Fitting a minibinder to a strand edge and its greasy surroundings

The edge of a beta strand offers backbone hydrogen bonds that water can satisfy just as well, so a binder pairing with it must also fit the surrounding side chains. That was the problem for a 72-residue minibinder against an anthrax toxin lethal/edema factor N-/C-terminal domain-containing protein from Planctomycetota. All structures and outcomes here were computed, not measured.

Target: MVSRQLMKDDEEATERALDLLERQLEHIIRNVPAPVVEYLRTVPLWFSPVYPAARPTAEYHPDPEWLRHHGRPLALTQCIEFTNIDIFERETRRMPVFAFHELAHAYHDQVLGFDNPQVQAAYRHALEQKLYEHVLRRHGDGRSTVERAYAMDNAREYFAETSEAMFGQNDFYPFTREELREHDPTMYRLLEELWLCHPAPCRPRDKSPIKGHP

Starting binder: QTQRFYVYYIWWDGKGTIYVFVFDGPDPDMSDDEQDEVYREAQRIRREFLERDRDRDRDRLRRRRRDRDRDR

A model of the two together, with the target as the first chain:
Amino acid sequence: MVSRQLMKDDEEATERALDLLERQLEHIIRNVPAPVVEYLRTVPLWFSPVYPAARPTAEYHPDPEWLRHHGRPLALTQCIEFTNIDIFERETRRMPVFAFHELAHAYHDQVLGFDNPQVQAAYRHALEQKLYEHVLRRHGDGRSTVERAYAMDNAREYFAETSEAMFGQNDFYPFTREELREHDPTMYRLLEELWLCHPAPCRPRDKSPIKGHP
Amino acid sequence: QTQRFYVYYIWWDGKGTIYVFVFDGPDPDMSDDEQDEVYREAQRIRREFLERDRDRDRDRLRRRRRDRDRDR
Repeated sequence: MVSRQLMKDDEEATERALDLLERQLEHIIRNVPAPVVEYLRTVPLWFSPVYPAARPTAEYHPDPEWLRHHGRPLALTQCIEFTNIDIFERETRRMPVFAFHELAHAYHDQVLGFDNPQVQAAYRHALEQKLYEHVLRRHGDGRSTVERAYAMDNAREYFAETSEAMFGQNDFYPFTREELREHDPTMYRLLEELWLCHPAPCRPRDKSPIKGHP
Repeated sequence: QTQRFYVYYIWWDGKGTIYVFVFDGPDPDMSDDEQDEVYREAQRIRREFLERDRDRDRDRLRRRRRDRDRDR
């Protein structure tokens, strides 16, 4: 049994956030290969109240130890939690499909493995070539600055940020799929492979997880 | 004294519809274990729903889509 009971003070904001999330998920369905969508929809999505002393945000939770250390429910392990309901519209203006950023973390963690050597190698290459040290950032209010890309924070953010450019629109250059292809063609081609955009009819000997017994 | 908090568990069917499950959210007085149980219970209810719905005699779930067909 599911209740439609919503918080009184935030009912309009919650309805608006749900509308926006639904539009982001529709965009993902249209742009991401169907077998990948079948996986992505298994990742639980939560709207939660903001935690005391924490910023409202969208977060994929890979690590139960982090949750325990911060007094967060362990049941949120490998789930996406949105505590940014009140700023959801503003966040959508900055990154129109920001839910995909978090879903990309889930895919990276659960399907590829955070230690995926191809992603690690592409990340090191981008660092060594300084591809992202001074890139344009759009702030959602029309301002732009030049900064080191958030994608360079670590390999996990590199994967998620470049994936968001591939299928949505990122807030750091490269913003779009075409710009990613021009700026970081090595990563562009890797993402096509990792996200199954061009199923190769004959790509045997991949060491991907074999679905042994169903 | 009318402020209540809820937790929303969101599931999407991969075809353009989301389903929203609403639970009483964390109370400031709940322990960490009690909060964790809120989320575990929601996950259990979802699993049971999906198992029953394998036959596709799905229950009447509140569909957010009906409320939005009137506007945008």

Initially, the binder's first strand paired with target Leu45 and Phe47, its second lay against a target helix, and its own helix covered target Trp46. Each design was made from the best so far, the parent, and all replacements were in the binder.

The first design put alanine in place of Ile10 and lysine in place of Gly14. Ile10, on the first strand, touched target Leu18, Leu21, Leu45 and Phe47; loop residue Gly14 made only glancing contacts. Predicted affinity rose sharply, and this became the parent. Ala10 kept the backbone bond to Leu45 and the Phe47 contact, while binder Ile18 gained target Leu21 and Leu25. A smaller side chain may have let the second strand settle closer, though neither replacement was tested alone.

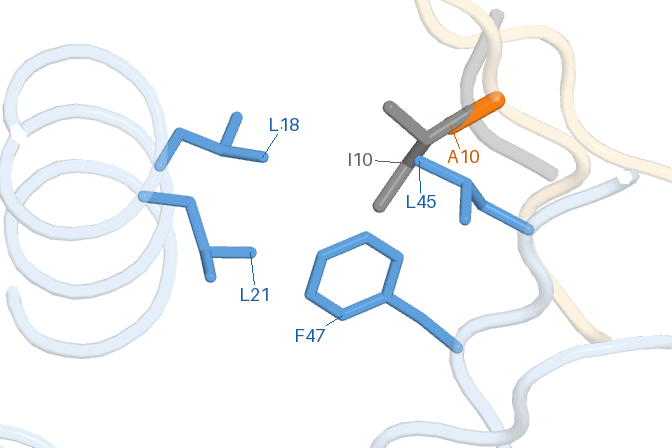
Alanine (orange) in place of Ile10 (gray), with target Leu18, Leu21, Leu45 and Phe47 (blue). Throughout, dashed lines are the polar contacts of just the one model drawn; the discussion ignores those that don't recur across predictions.

Next, valine replaced second-strand Phe23, which touched target Trp46, while glycine and tryptophan replaced helix residues Asp36 and Tyr39, both contacting target Ser208. The variant showed reduced predicted binding. Val23 and Trp39 kept their neighbors, but Gly36 lost a hydrogen bond to Ser208 and may have loosened the helix.

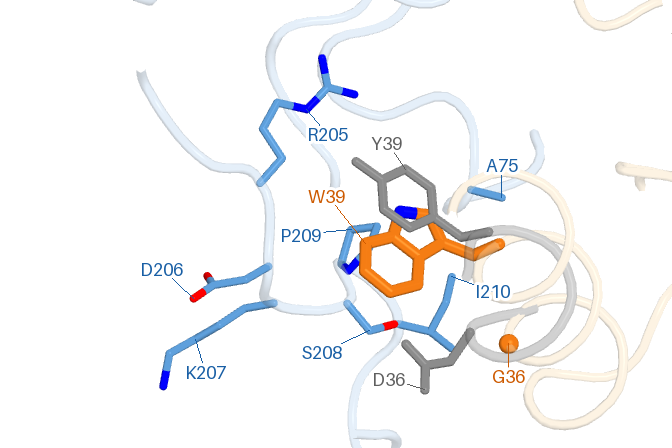
Tryptophan for Tyr39 and glycine for Asp36, near target Ala75 and Arg205 through Ile210.

Lysine went in place of Ala10, beside target Phe47, and glutamate in place of second-strand Asp24, which had no steady contact. The binder was predicted to underperform the parent badly, and no reliable pose emerged. Lysine's charge probably suited this greasy spot poorly.

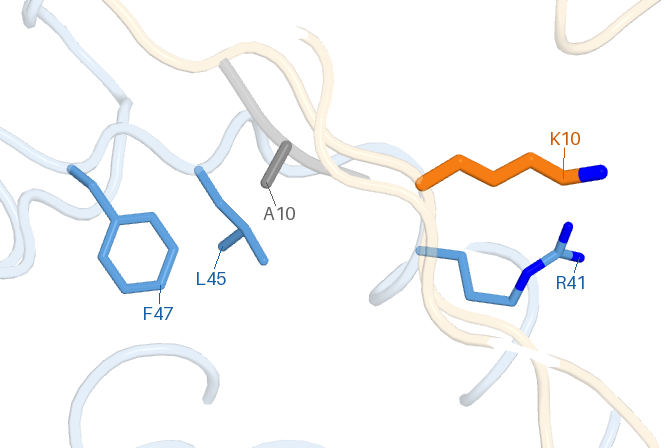
Lysine for Ala10, overlaid on the parent's pose, with target Arg41, Leu45 and Phe47.

Another design changed three strand residues: asparagine for Asp13, phenylalanine for Ile18 and leucine for Phe21. Only Ile18 had substantial contacts, with target Leu18, Leu21, Glu22 and Leu25. Modelled binding appeared greatly diminished. Phe18 kept those neighbors but lost a backbone hydrogen bond to Glu22 as the binder shifted, perhaps from crowding.

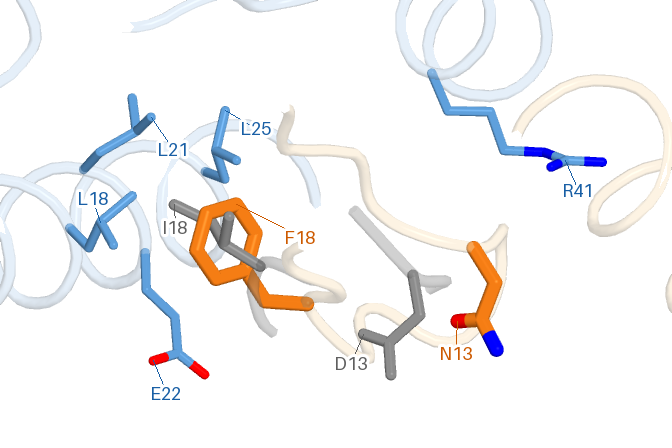
Phenylalanine for Ile18 and asparagine for Asp13, with target Leu18, Leu21, Glu22, Leu25 and Arg41.

Asparagine was tried in place of helix residue Gln35, which hydrogen-bonded to the backbone of target Leu74 and Ala75. This variant was predicted to bind less tightly. Asn35 made no steady contact and the binder moved, suggesting that an amide one carbon shorter could not reach.

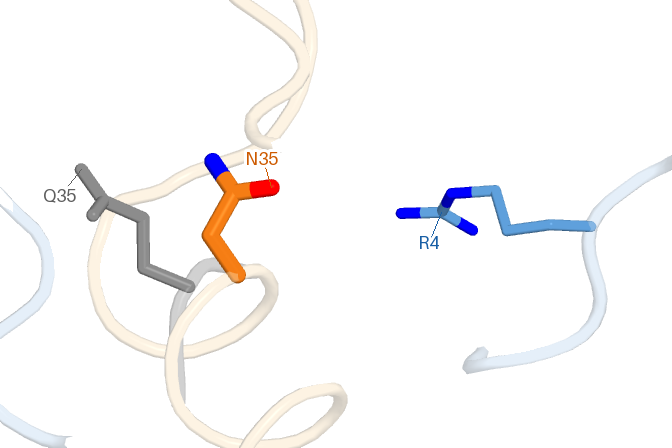
Asparagine for Gln35, with the parent overlaid on the new pose, and target Arg4.

Alanine then replaced second-strand Val22, which touched target Val2, and lysine replaced helix residue Gln43, which grazed target Pro44 and Arg205. Binding was expected to be weaker than the parent's. Neither new residue held a contact, so lost hydrophobic packing may have contributed.

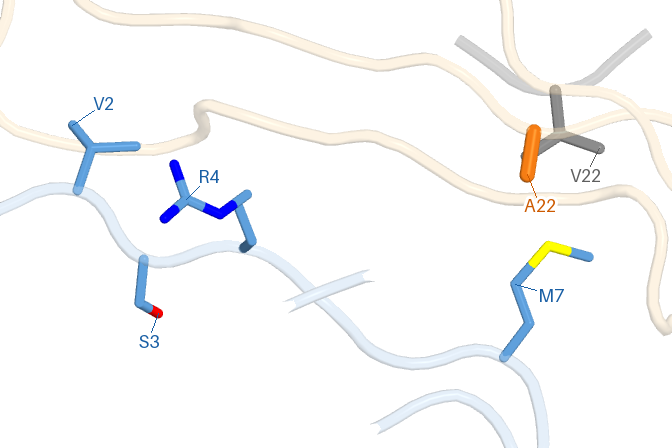
Alanine for Val22, with target Val2, Ser3, Arg4 and Met7.

Asparagine in place of Gln35 was next combined with arginine in place of both Thr17 and Tyr39. Second-strand Thr17 grazed target Glu22, and Tyr39 lay against target Ala75, Ser208 and Pro209. Predicted affinity increased, and all three were carried forward. Arg39 hydrogen-bonded to the backbone of target Ala75 and Thr77, Asn35 touched target Pro73, and Arg17 remained peripheral. Since Asn35 alone had hurt, the arginines probably helped, plausibly because Arg39's long, hydrogen-donating side chain suited backbone carbonyls.

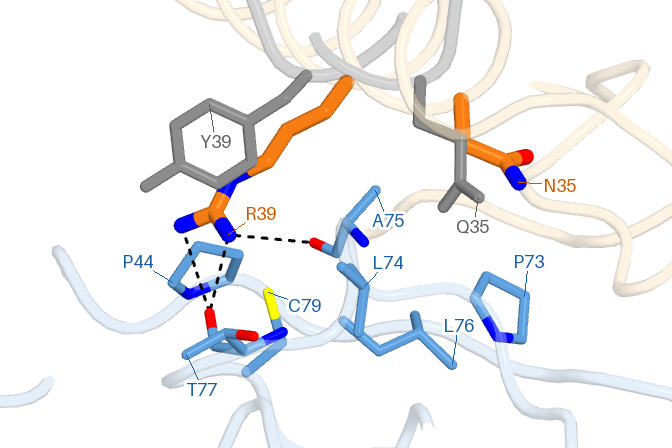
Arginine for Tyr39 and asparagine for Gln35, with target Pro73 through Thr77.

Then came lysine for loop residue Arg4, threonine for first-strand Tyr6 and leucine for helix residue Phe49. Only Tyr6 had a firm contact, with target Gln5. The variant showed greatly reduced predicted binding. Thr6 hydrogen-bonded to the target's Arg4, while the binder shifted and Ala10 lost target Phe47. The contacts did not reveal which replacement was responsible.

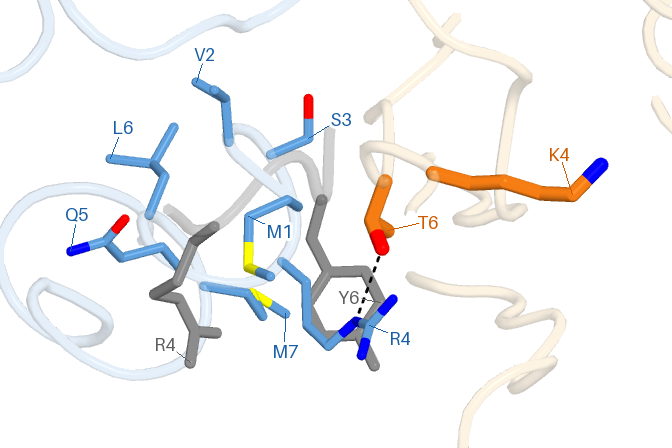
Threonine for Tyr6 and lysine for binder Arg4, with target Met1 through Met7.

Glutamate replaced Asp13, which grazed target Ile29 and Arg41, and aspartate replaced helix residue Ala42, which rested on target Trp46. The binder fell far short of the parent in the prediction and could not be placed reliably. Pressing a carboxylate against tryptophan was one plausible cost.

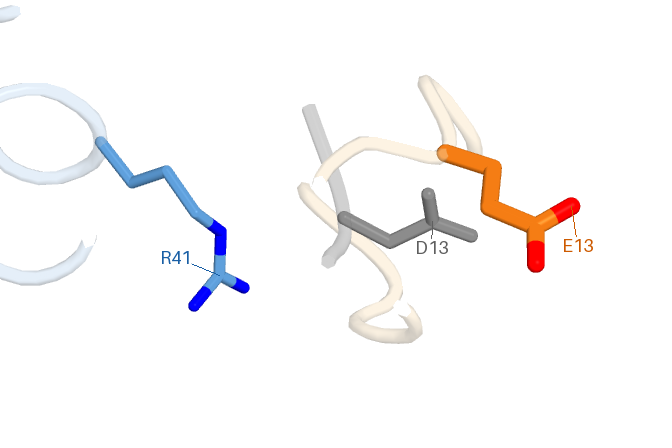
Glutamate for Asp13, overlaid on the parent's pose, with target Arg41.

Isoleucine went in place of helix residue Arg46, which hydrogen-bonded to the backbone of target Arg41. Computed binding appeared much diminished. Ile46 touched target Thr42 and Pro44, but the binder shifted and its Arg39 lost the bond to target Ala75. The Arg46 hydrogen bond, impossible for isoleucine's side chain, probably helped position the helix.

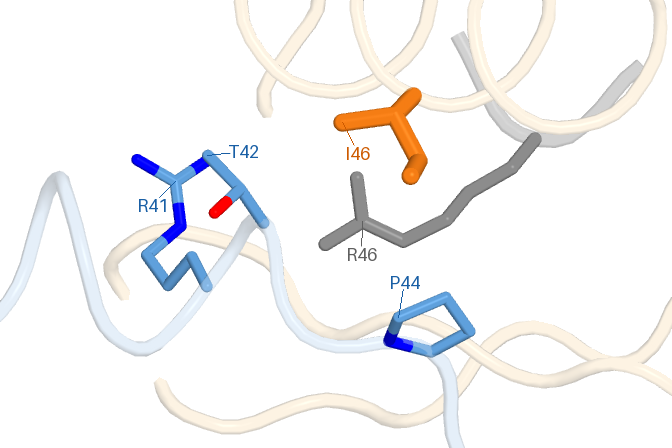
Isoleucine for Arg46, with the parent overlaid on the new pose, and target Arg41, Thr42 and Pro44.

Threonine in place of Tyr6, the neighbor of target Gln5, was then tried alone. This variant was predicted to bind more tightly and became the parent. Thr6 only brushed target Phe47 and Pro49, so contacts did not explain the gain, though threonine's preference for strands might. The earlier loss thus seemed to involve its two companion replacements.

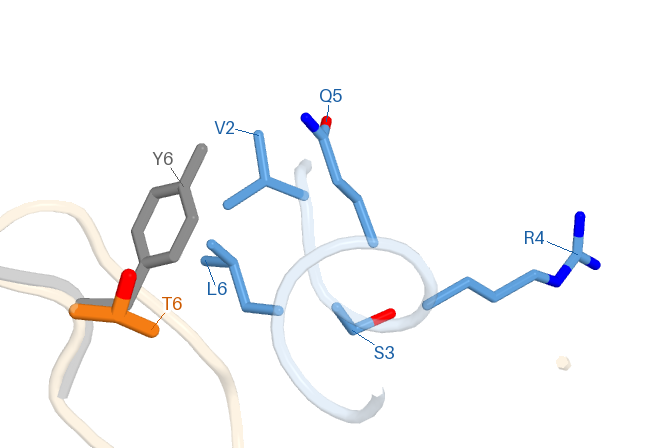
Threonine for Tyr6, with target Val2 through Leu6.

Tryptophan replaced loop residue Gln3, which grazed target Gln5, and asparagine replaced first-strand Trp12, which nestled among target Leu25, Ile29, Val37, Leu40 and Arg41. Binding was expected to be far weaker, and no dependable pose was found. A small polar amide probably could not fill that largely hydrophobic patch.

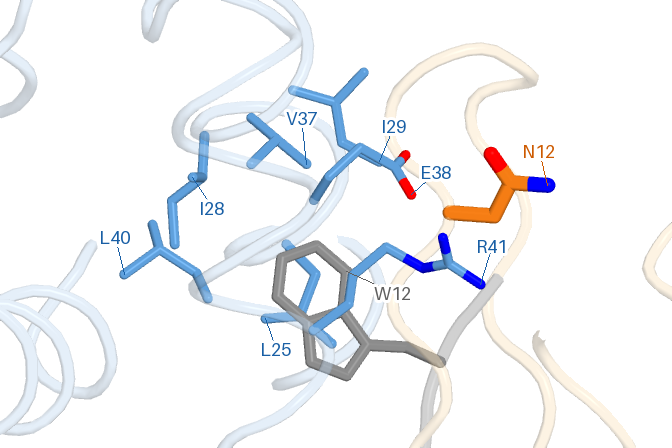
Asparagine for Trp12, overlaid on the parent's pose, with target Leu25, Ile29, Val37, Leu40 and Arg41.

Glutamate took the place of helix residue Val38, which only brushed target Trp46. Predicted affinity decreased steeply. Glu38 found no steady partner, and binder Pro26 and Pro28 lost target Trp46 and Tyr51, respectively. The charge may have disturbed the binder's own packing.

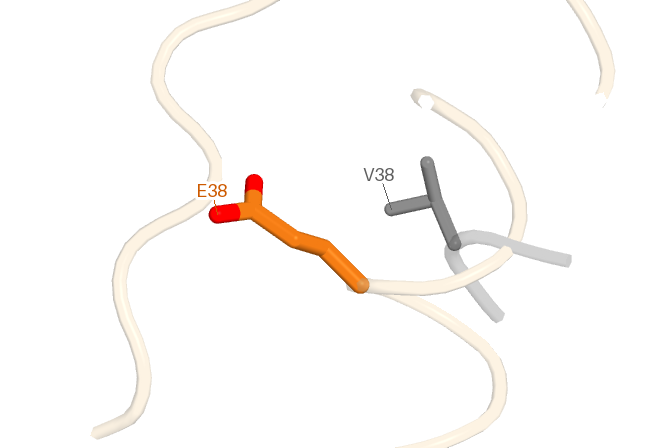
Glutamate for Val38, with the parent overlaid on the new pose and no target residue close enough to draw.

Asparagine for Asp13 was paired with arginine for helix residue Leu50; both original residues grazed target Arg41. The variant showed much poorer predicted binding, with no trustworthy pose. Removing a negative charge and adding a positive one near Arg41 may have caused repulsion.

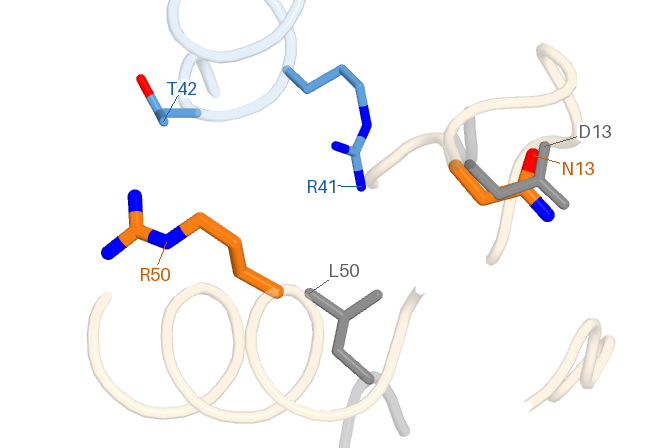
Asparagine for Asp13 and arginine for Leu50, with target Arg41 and Thr42.

Leucine went in place of first-strand Tyr9, which lay against target Pro44 and Trp46. The binder was predicted to underperform the parent by a wide margin. Leu9 kept only Trp46 and the pose shifted, suggesting that the broad ring was needed to span both.

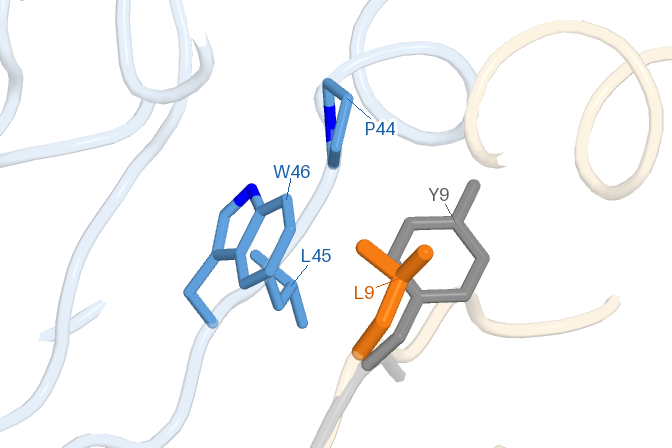
Leucine for Tyr9, with target Pro44, Leu45 and Trp46.

Leucine next replaced first-strand Val7, which touched target Trp46 and Ser48, while asparagines replaced Asp13 and Lys14, both skimming target Arg41. Modelled binding appeared sharply diminished. Leu7 reached target Pro73 and Asn13 made a backbone hydrogen bond to Arg41, but binder Val20 lost target Leu18. Extra bulk may have displaced the strands, although no replacement was isolated.

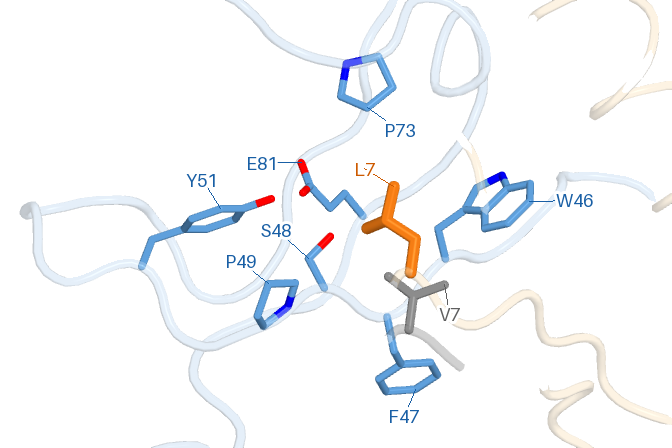
Leucine for Val7, with target Trp46, Ser48, Tyr51 and Pro73.

Leucine for Tyr9, over target Pro44 and Trp46, was also combined with asparagine for the lightly contacting Lys14. This variant was predicted to bind far less tightly. Asn14 stayed peripheral and Leu9 again missed Pro44, so the leucine probably sufficed to explain the loss.

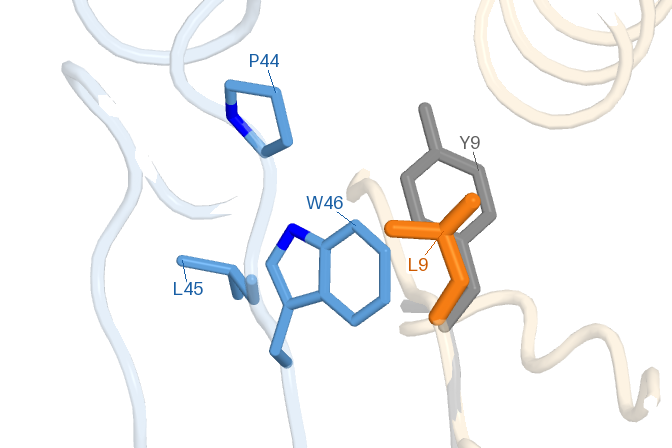
Leucine for Tyr9 in the double variant, with target Pro44, Leu45 and Trp46.

Valine was tried in place of Ala42, the helix contact with target Trp46. Binding was expected to be much weaker than the parent's. Val42 held no steady contact, and binder Tyr9 lost target Pro44 as the pose changed. There was probably room for little more than a methyl group.

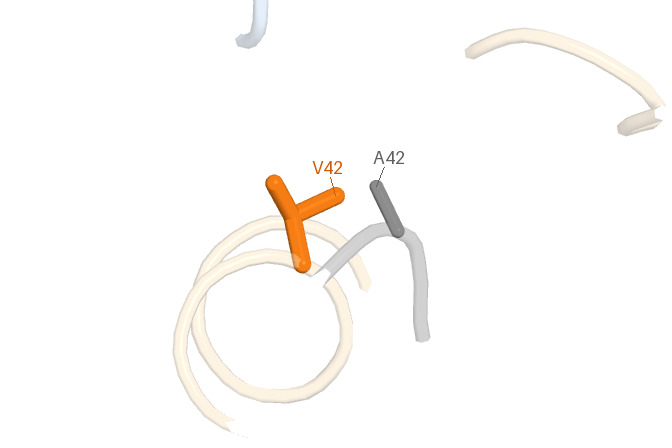
Valine for Ala42, with the parent overlaid on the new pose and no target residue close enough to draw.

The best design overall carried Thr6, Ala10, Lys14, Arg17, Asn35 and Arg39. Its interface was confidently modelled, and it was predicted to bind far better than the starting binder.

Final binder: QTQRFTVYYAWWDKKGRIYVFVFDGPDPDMSDDENDEVRREAQRIRREFLERDRDRDRDRLRRRRRDRDRDR

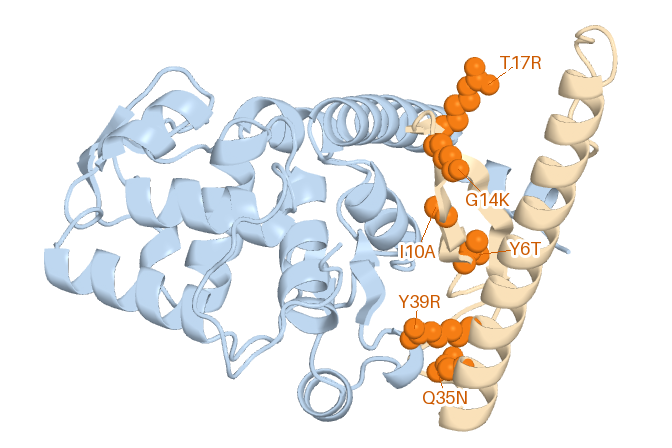
The final complex, with the target pale blue, the binder pale orange and the changed side chains as orange spheres.

The predictions favored a binder that paired the backbone of Tyr8 and Ala10 with target Phe47 and Leu45, then surrounded that pairing with closely fitted hydrophobic groups. Tyr9 spanned target Pro44 and Trp46, compact Val7 and tiny Ala42 met Trp46, and Trp12 and Ile18 covered the target's greasy helical surface. Arginines at binder positions 39 and 46 supplied hydrogen bonds to the target backbone, and threonine was preferred to tyrosine at 6.

The clearest things to avoid in the binder were leucine at 9, glutamate at 38, extra bulk at 42 and isoleucine at 46. Combined replacements also argued, less conclusively, against charge at 10, a small polar residue at 12 and changes to Asp13 near target Arg41.